# Nanobody substitutions at the surface of a C1q-like domain

The target is a C1q-like domain-containing protein from the Bacillus cereus group, and the sequence used may be one domain of it.

Target sequence: MNFRAEKNVAQSFTSPADIQVSYGSIIFNNGGGYSPVTNTFTAPINGIYLFSASIGFNPTLGTISTLRITIRKNLVSVASQTGTITTGGTPQLEITTIIDLLAGQTIDIQFSAAENGTLTVGSSNFFSGALLP

The binder is a 120-residue nanobody (VHH), numbered sequentially along its chain, as is the target.

Starting design: QVQLQESGGGLVQPGGSLRLSCTASESMSKILIMGWYRQISGKERELVARINLEGSPTDYSDSVKGRFTITRDNTKNTVYLQMNSLKRGDTAVYYCNAHGVLRYFTNTIWGQGTQVTVSS

Computed backbone of the complex, before any changes:
Amino acid sequence: MNFRAEKNVAQSFTSPADIQVSYGSIIFNNGGGYSPVTNTFTAPINGIYLFSASIGFNPTLGTISTLRITIRKNLVSVASQTGTITTGGTPQLEITTIIDLLAGQTIDIQFSAAENGTLTVGSSNFFSGALLP
Amino acid sequence: QVQLQESGGGLVQPGGSLRLSCTASESMSKILIMGWYRQISGKERELVARINLEGSPTDYSDSVKGRFTITRDNTKNTVYLQMNSLKRGDTAVYYCNAHGVLRYFTNTIWGQGTQVTVSS
């Protein structure tokens, strides 16, 4: 049981908000747990899973912005990473955690920023997971 | 298997209100996430709202925030979408969705859809 999805559509972000991140391009989806329509992984079987996600953000004004990427289990935050940018560049934020899941439980990715902007696309912007032995 | 049936769609004038209902064929007490998605003609299906098992809304799209309210009544096996201040851009087929069914794995469970048309 494992998957990788990559972001193929830019998402506009208007602060303040918490938005679900879309990852619409399926690279592989063994066991069928990931849905690119709901942007959500559903565990096919009970187990301990590794998850990793990455997102890039291009702020509209290019000023200092605090970013947050969150892993949600059943829509409840179970891990977060915060990053701060100054000016210039396109910041990238990543998160990895191990989560115990029962079959039918869900994992998705949420984003927040202090500034308006756009979540970027490309192969560096992914959501992946794997059942551990 | 859980089956979902939407109702409450129809024709309404701009500024009007509608309430959509979605009834599950089995107890919703094991369905972790209920939601509403919509498909505007010529576009991909998009998230409108999601609500967790405890009845707390967890997501609203920016385009509906402050105008639409999702609620969930597990005793009636029904999820609702109250749509206020409707705009022409809200015209779409609205789909009920269930995600995370504890007794067995499924990717998603979708209803058949209900048409909402906002027109003067």

The target site combines strand residues, including Thr42, Arg72, Gln105, Thr106 and Asp108, with loop residues such as Val37, Thr38, Thr40, Pro44 and Leu75. All structures and effects on binding come from computation, not experiment. Each round modifies the running best, initially the starting design, and is compared with it.

## Round 1: L32F, N52D and D59E

With L32F, N52D and D59E, the binder is predicted to bind much more loosely. Originally, its CDR1 Leu32 packs against target Gln105, while in CDR2, Asn52 grazes target Leu75 and Asp59 forms a salt bridge with target Arg72. The variant has no reliable pose, so the loss cannot be traced to one substitution.

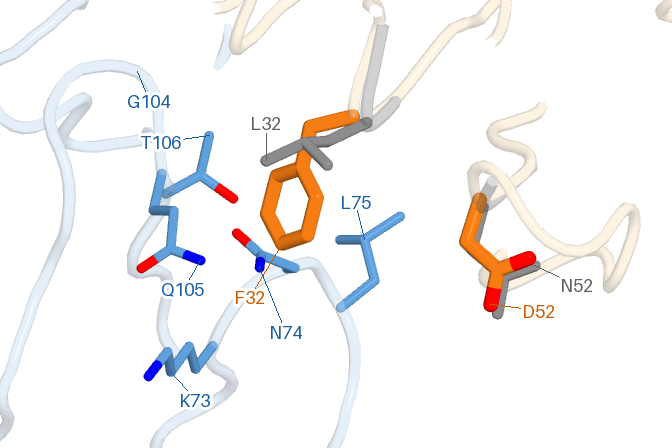
L32F and N52D laid onto the earlier pose near target Leu75 and Gln105, with old side chains gray, new ones orange and target residues blue. Dashes in these pictures mark polar contacts in a single prediction; the text follows the consensus of the predictions, so the two can differ.

## Round 2: L32F

The predicted effect of L32F alone is unfavorable, and the pose is again uncertain. A rigid aromatic ring may fit against target Gln105 less well than the branched leucine does.

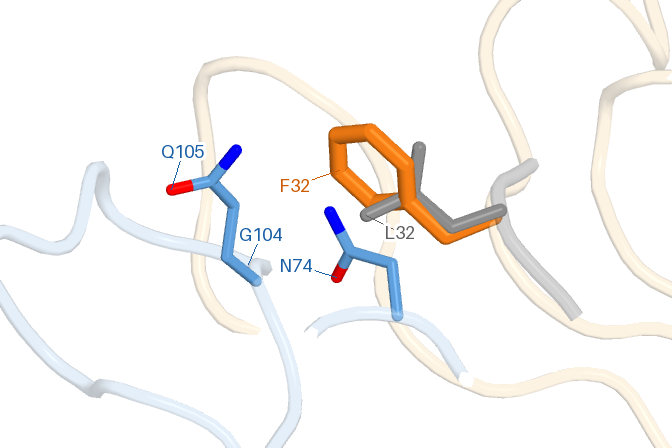
L32F with target Asn74, Gly104 and Gln105.

## Round 3: D59S and T108I

For D59S with T108I, predicted affinity declines sharply, and no dependable pose emerges. Serine lacks the charge to pair with target Arg72, and isoleucine removes a CDR3 hydroxyl lying near target Ser35 and Thr38. Either loss of polarity could contribute.

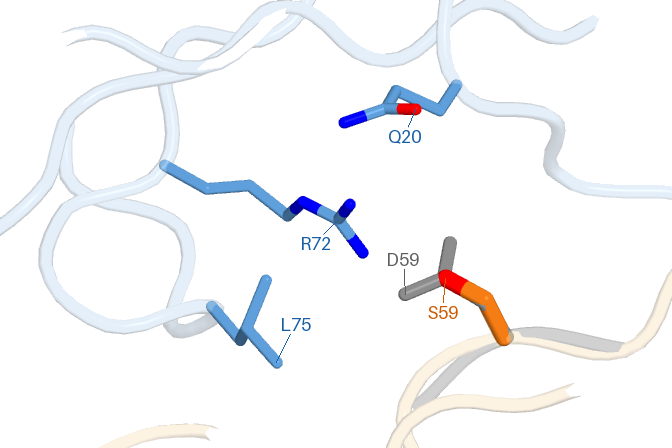
D59S laid onto the earlier pose, with target Gln20, Arg72 and Leu75.

## Round 4: N52L, F105Y and T106I

Carrying N52L, F105Y and T106I, the binder is expected to bind far more weakly. Its CDR3 Phe105 originally rests on target Gly33, Thr42, Ala43 and Pro44, whereas its Asn52 and Thr106 make only marginal contact. Tyrosine adds a hydroxyl that this largely nonpolar patch might not accommodate, but the pose is unresolved and the three effects are inseparable.

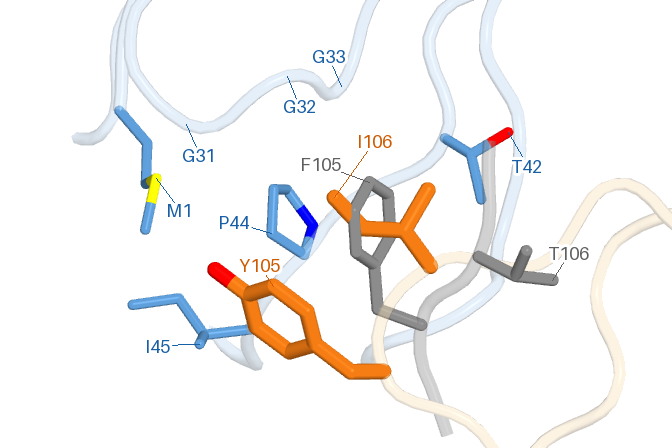
F105Y and T106I with target Gly33, Thr42 and Pro44.

## Round 5: V101F

The computed effect of V101F on binding is strongly unfavorable. Binder Val101, in CDR3, only brushes target Ala103 and Gly104. The variant cannot be placed with confidence, and so slight a contact does not explain the loss.

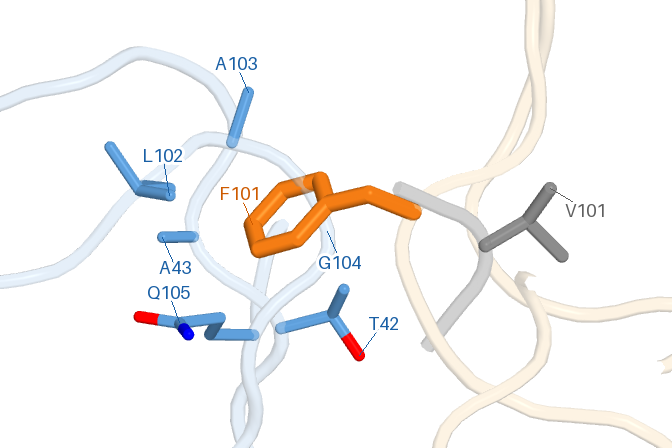
V101F laid onto the earlier pose, with target Leu102, Ala103 and Gly104.

## Round 6: G100A

For G100A, modelled affinity falls steeply, leaving no trustworthy pose. Binder Gly100, in CDR3, lightly touches target Thr42, Gly104 and Thr106. There may be no room for a methyl group, or the loop may need a backbone conformation that favors glycine.

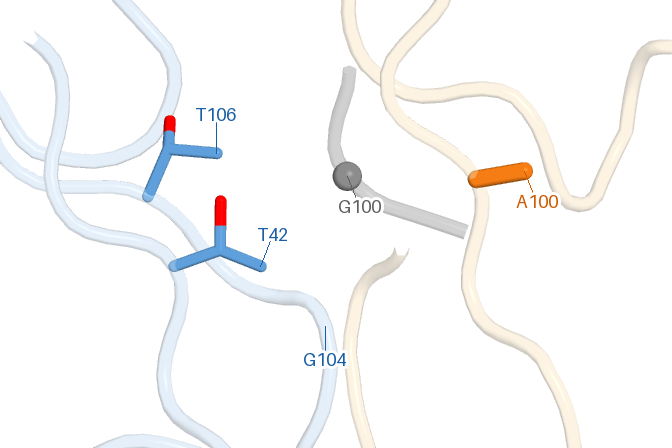
G100A laid onto the earlier pose, with target Thr42, Gly104 and Thr106.

## Round 7: F105S

With F105S, the binder is predicted to bind more loosely. Its placement is uncertain, but a small polar serine is unlikely to replace the phenyl ring's packing over target Gly33, Thr42, Ala43 and Pro44.

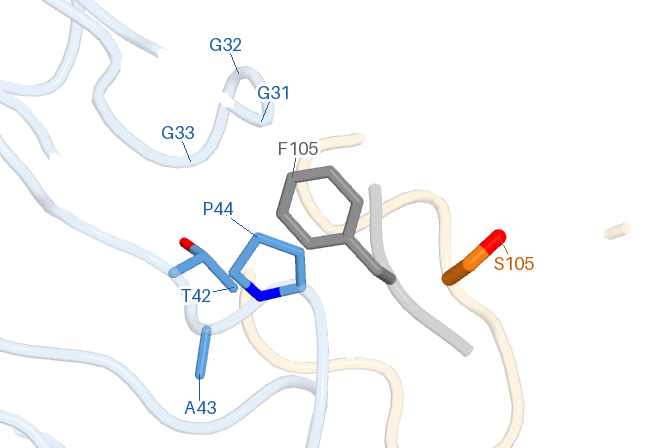
F105S with target Gly33, Thr42, Ala43 and Pro44.

## Round 8: I33L, I51H and T106N

The predicted effect of I33L, I51H and T106N together is strongly unfavorable. Binder Ile33, in CDR1, packs on target Leu75 and Thr106, while binder Ile51 (CDR2) and Thr106 (CDR3) hardly reach the target. Leucine's different branching could disturb that packing, though without a credible pose the cause remains open.

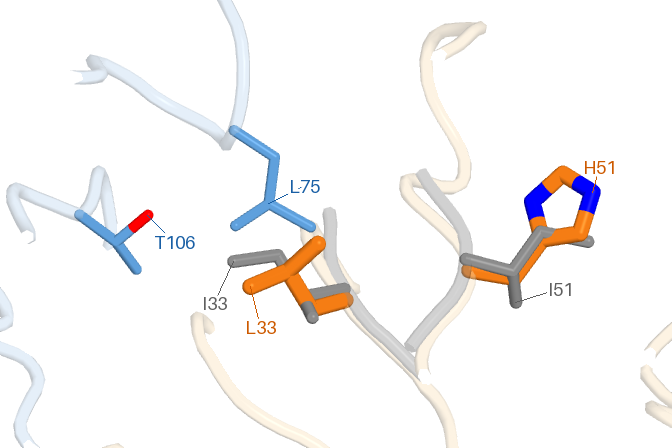
I33L and I51H laid onto the earlier pose, with target Leu75 and Thr106.

## Round 9: D59F and V101N

For D59F with V101N, computed affinity drops greatly, and the pose is indeterminate. Phenylalanine cannot keep the salt bridge to target Arg72, and asparagine makes binder position 101 polar. All three variants replacing binder Asp59 fare badly, but each carries other substitutions.

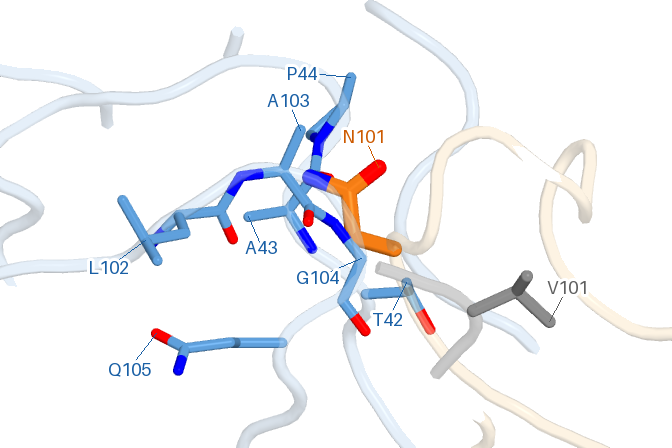
V101N laid onto the earlier pose, with target Thr42, Ala103 and Gly104.

## Round 10: L32H

With L32H, the binder is expected to bind less tightly, and its pose is unreliable. Both an imidazole and a phenyl ring now underperform at binder position 32, suggesting that leucine's aliphatic shape better suits the contact with target Gln105.

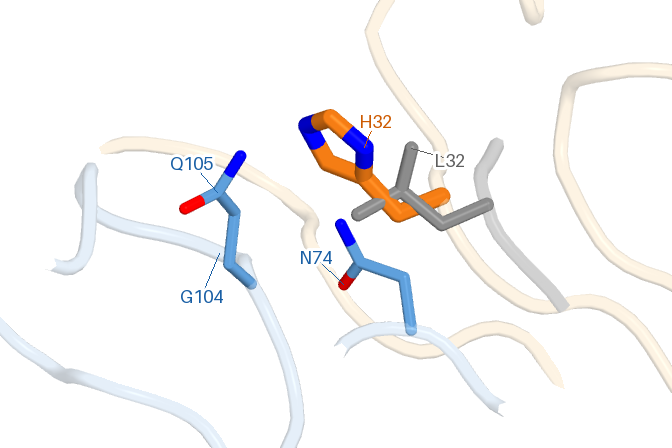
L32H with target Asn74, Gly104 and Gln105.

## Round 11: N52Y, G100T and V101R

The modelled effect of N52Y, G100T and V101R is strongly unfavorable. Each enlarges a binder residue that only skims the target, at Leu75 or around Gly104. No firm pose is available, although the result agrees with the apparent need for glycine at binder position 100. The starting design remains the running best.

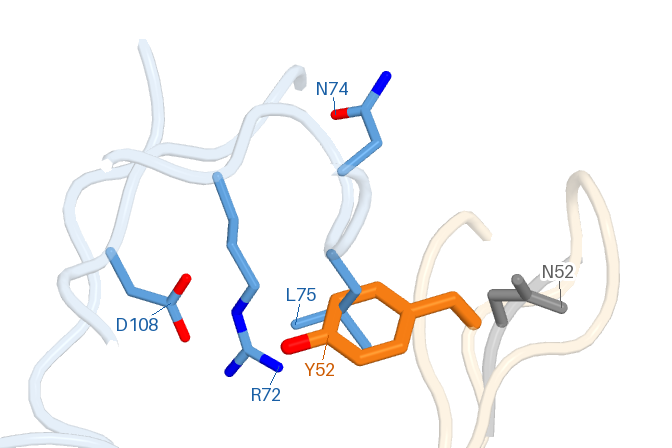
N52Y laid onto the earlier pose, with target Arg72, Asn74, Leu75 and Asp108.

## Round 12: T108E

For T108E, predicted affinity improves. Binder Thr108 makes only glancing contact with target Ser35 and Thr38, whereas Glu108 hydrogen-bonds to both. The longer side chain probably brings its carboxylate, a good acceptor, within reach of their hydroxyls.

Elsewhere, binder Thr58 gains a backbone hydrogen bond to target Arg72, and binder Asp62 bonds to the backbone of target Thr14. Binder His99 stops packing on target Thr106. This variant becomes the running best.

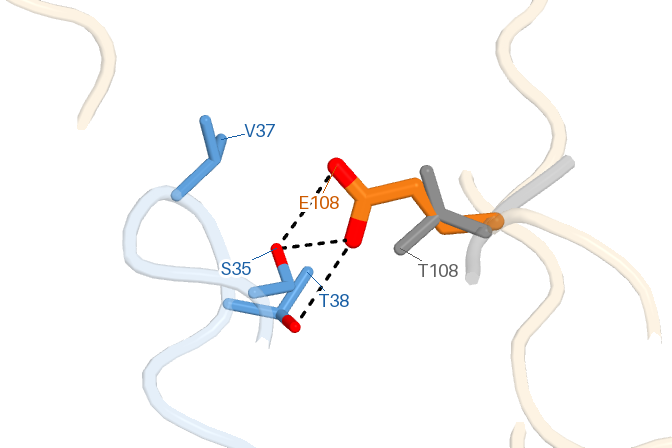
T108E with target Ser35, Val37 and Thr38.

## Round 13: P57Y and T106A

With P57Y and T106A, the binder is predicted to bind more loosely. In CDR2, Pro57 has no consistent target contact, and Tyr57 merely grazes target Leu75. Binder position 106 has no stable contact before or after.

The new hydrogen bonds from binder Thr58 and Asp62 disappear, as does Thr58's packing on target Leu75, and binder Asp59 now lies near the like-charged target Asp108. These shifts may cost more than the tyrosine offers. The pair is not retained.

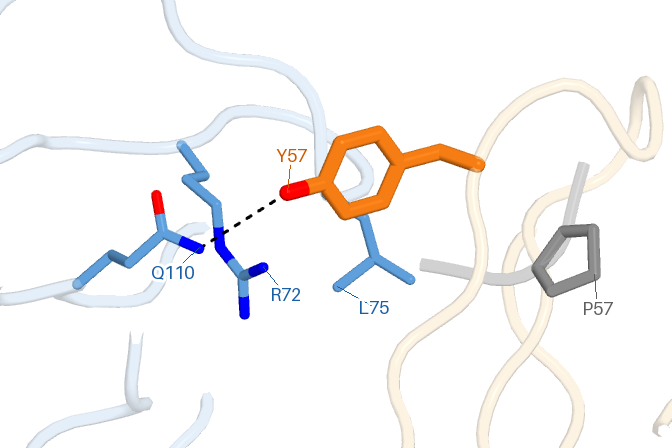
P57Y with the old binder laid onto the new pose, near target Arg72, Leu75 and Gln110.

## Round 14: P57Y and H99M

The predicted effect of P57Y with H99M is favorable. Binder Tyr57 now packs against target Val76, a hydrophobic contact that proline lacks. In CDR3, Met99 gives up histidine's hydrogen bonds to target Thr38 and Thr42 but keeps the packing on target Thr38 and Thr40, whose methyl groups plausibly suit a flexible nonpolar chain.

The changes around binder Thr58, Asp59 and Asp62 recur from round 13, so they cannot alone decide the outcome. Neither substitution is isolated, and both enter the running best alongside T108E.

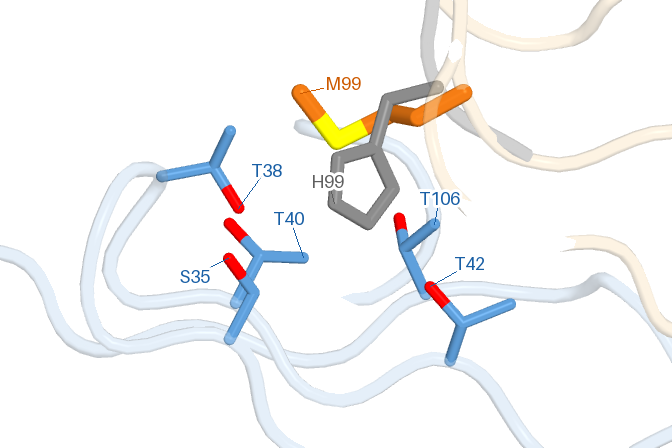
H99M with target Thr38, Thr40 and Thr42.

## Round 15: Y104G

For Y104G, computed affinity declines. Binder Tyr104, in CDR3, forms a backbone-to-backbone hydrogen bond with target Ala103, which Gly104 only brushes. The neighboring binder Phe105 also loses its packing on target Gly33, Thr42 and Pro44. Glycine has the same backbone bonding groups, so added loop flexibility is a likely cause. Tyrosine is kept.

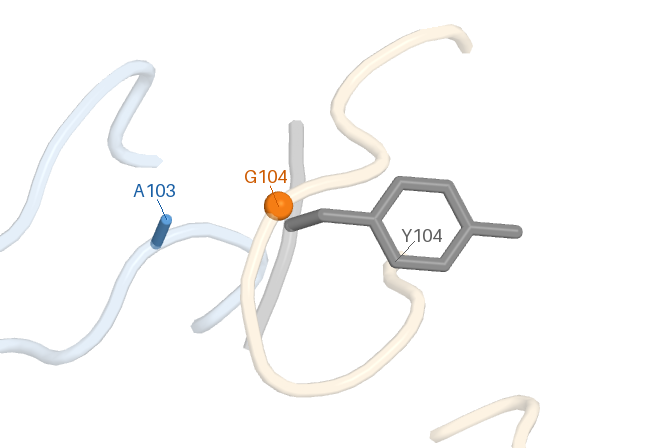
Y104G with target Ala103.

## Round 16: M28T, V101F and T106A

With M28T, V101F and T106A, the binder is predicted to bind more tightly. Binder positions 28 (CDR1) and 106 lack persistent target contacts before and after, and Phe101 touches target Ala103 and Gly104 as lightly as valine does. These contacts do not explain the gain.

V101F alone is strongly unfavorable in round 5, so its effect may depend on the surrounding sequence. All three substitutions are carried forward, with none individually credited.

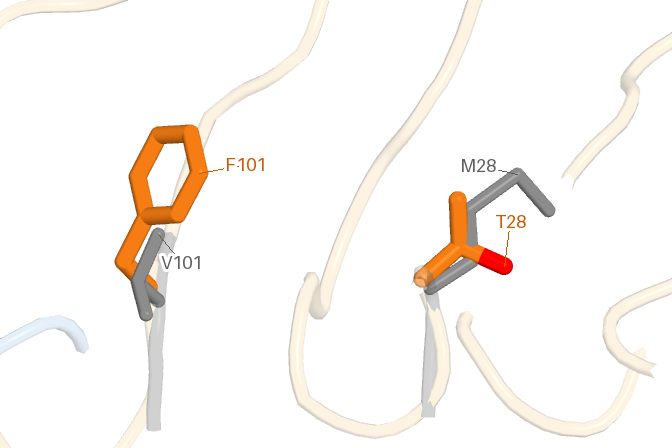
V101F and M28T, with no target residue close enough to be drawn.

## Final design

The round 16 variant is the best overall, carrying M28T, P57Y, H99M, V101F, T106A and T108E. It has a confidently modelled interface and is predicted to bind far better than the starting design.

Final sequence: QVQLQESGGGLVQPGGSLRLSCTASESTSKILIMGWYRQISGKERELVARINLEGSYTDYSDSVKGRFTITRDNTKNTVYLQMNSLKRGDTAVYYCNAMGFLRYFANEIWGQGTQVTVSS

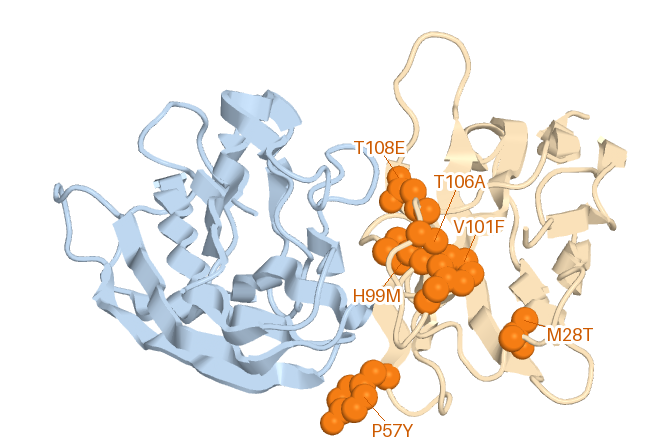
The final complex, with the target pale blue, the binder pale orange and side chains that differ from the start as orange spheres.

## What the target wants from a binder

The predictions favor an acceptor at binder position 108 long enough to reach target Ser35 and Thr38, and glutamate is the only single substitution with a computed gain. The final model also pairs binder Asp59 with target Arg72, and binder Arg50 with target Asp108 and Thr40, although both binder residues also lie near a like charge.

The favored packing is aliphatic or aromatic according to position. Binder Leu32 meets target Gln105, Ile33 meets target Leu75 and Thr106, and Phe105 covers target Gly33, Thr42 and Pro44. Binder Tyr57 on target Val76 and Met99 on target Thr38 and Thr40 are supported as a pair. The framework adds Tyr37 against target Thr38 and Trp110 against target Val37 and Thr38.

CDR3 shape also appears to matter, with binder Arg103 supplying the backbone hydrogen bond to target Ala103 in the final model. The predictions favor keeping binder Gly100 and avoiding glycine at 104, serine at 105 and aromatic rings at 32. Replacing binder Asp59 looks risky, though it is never tested alone, and Phe101 is supported only in its final sequence context.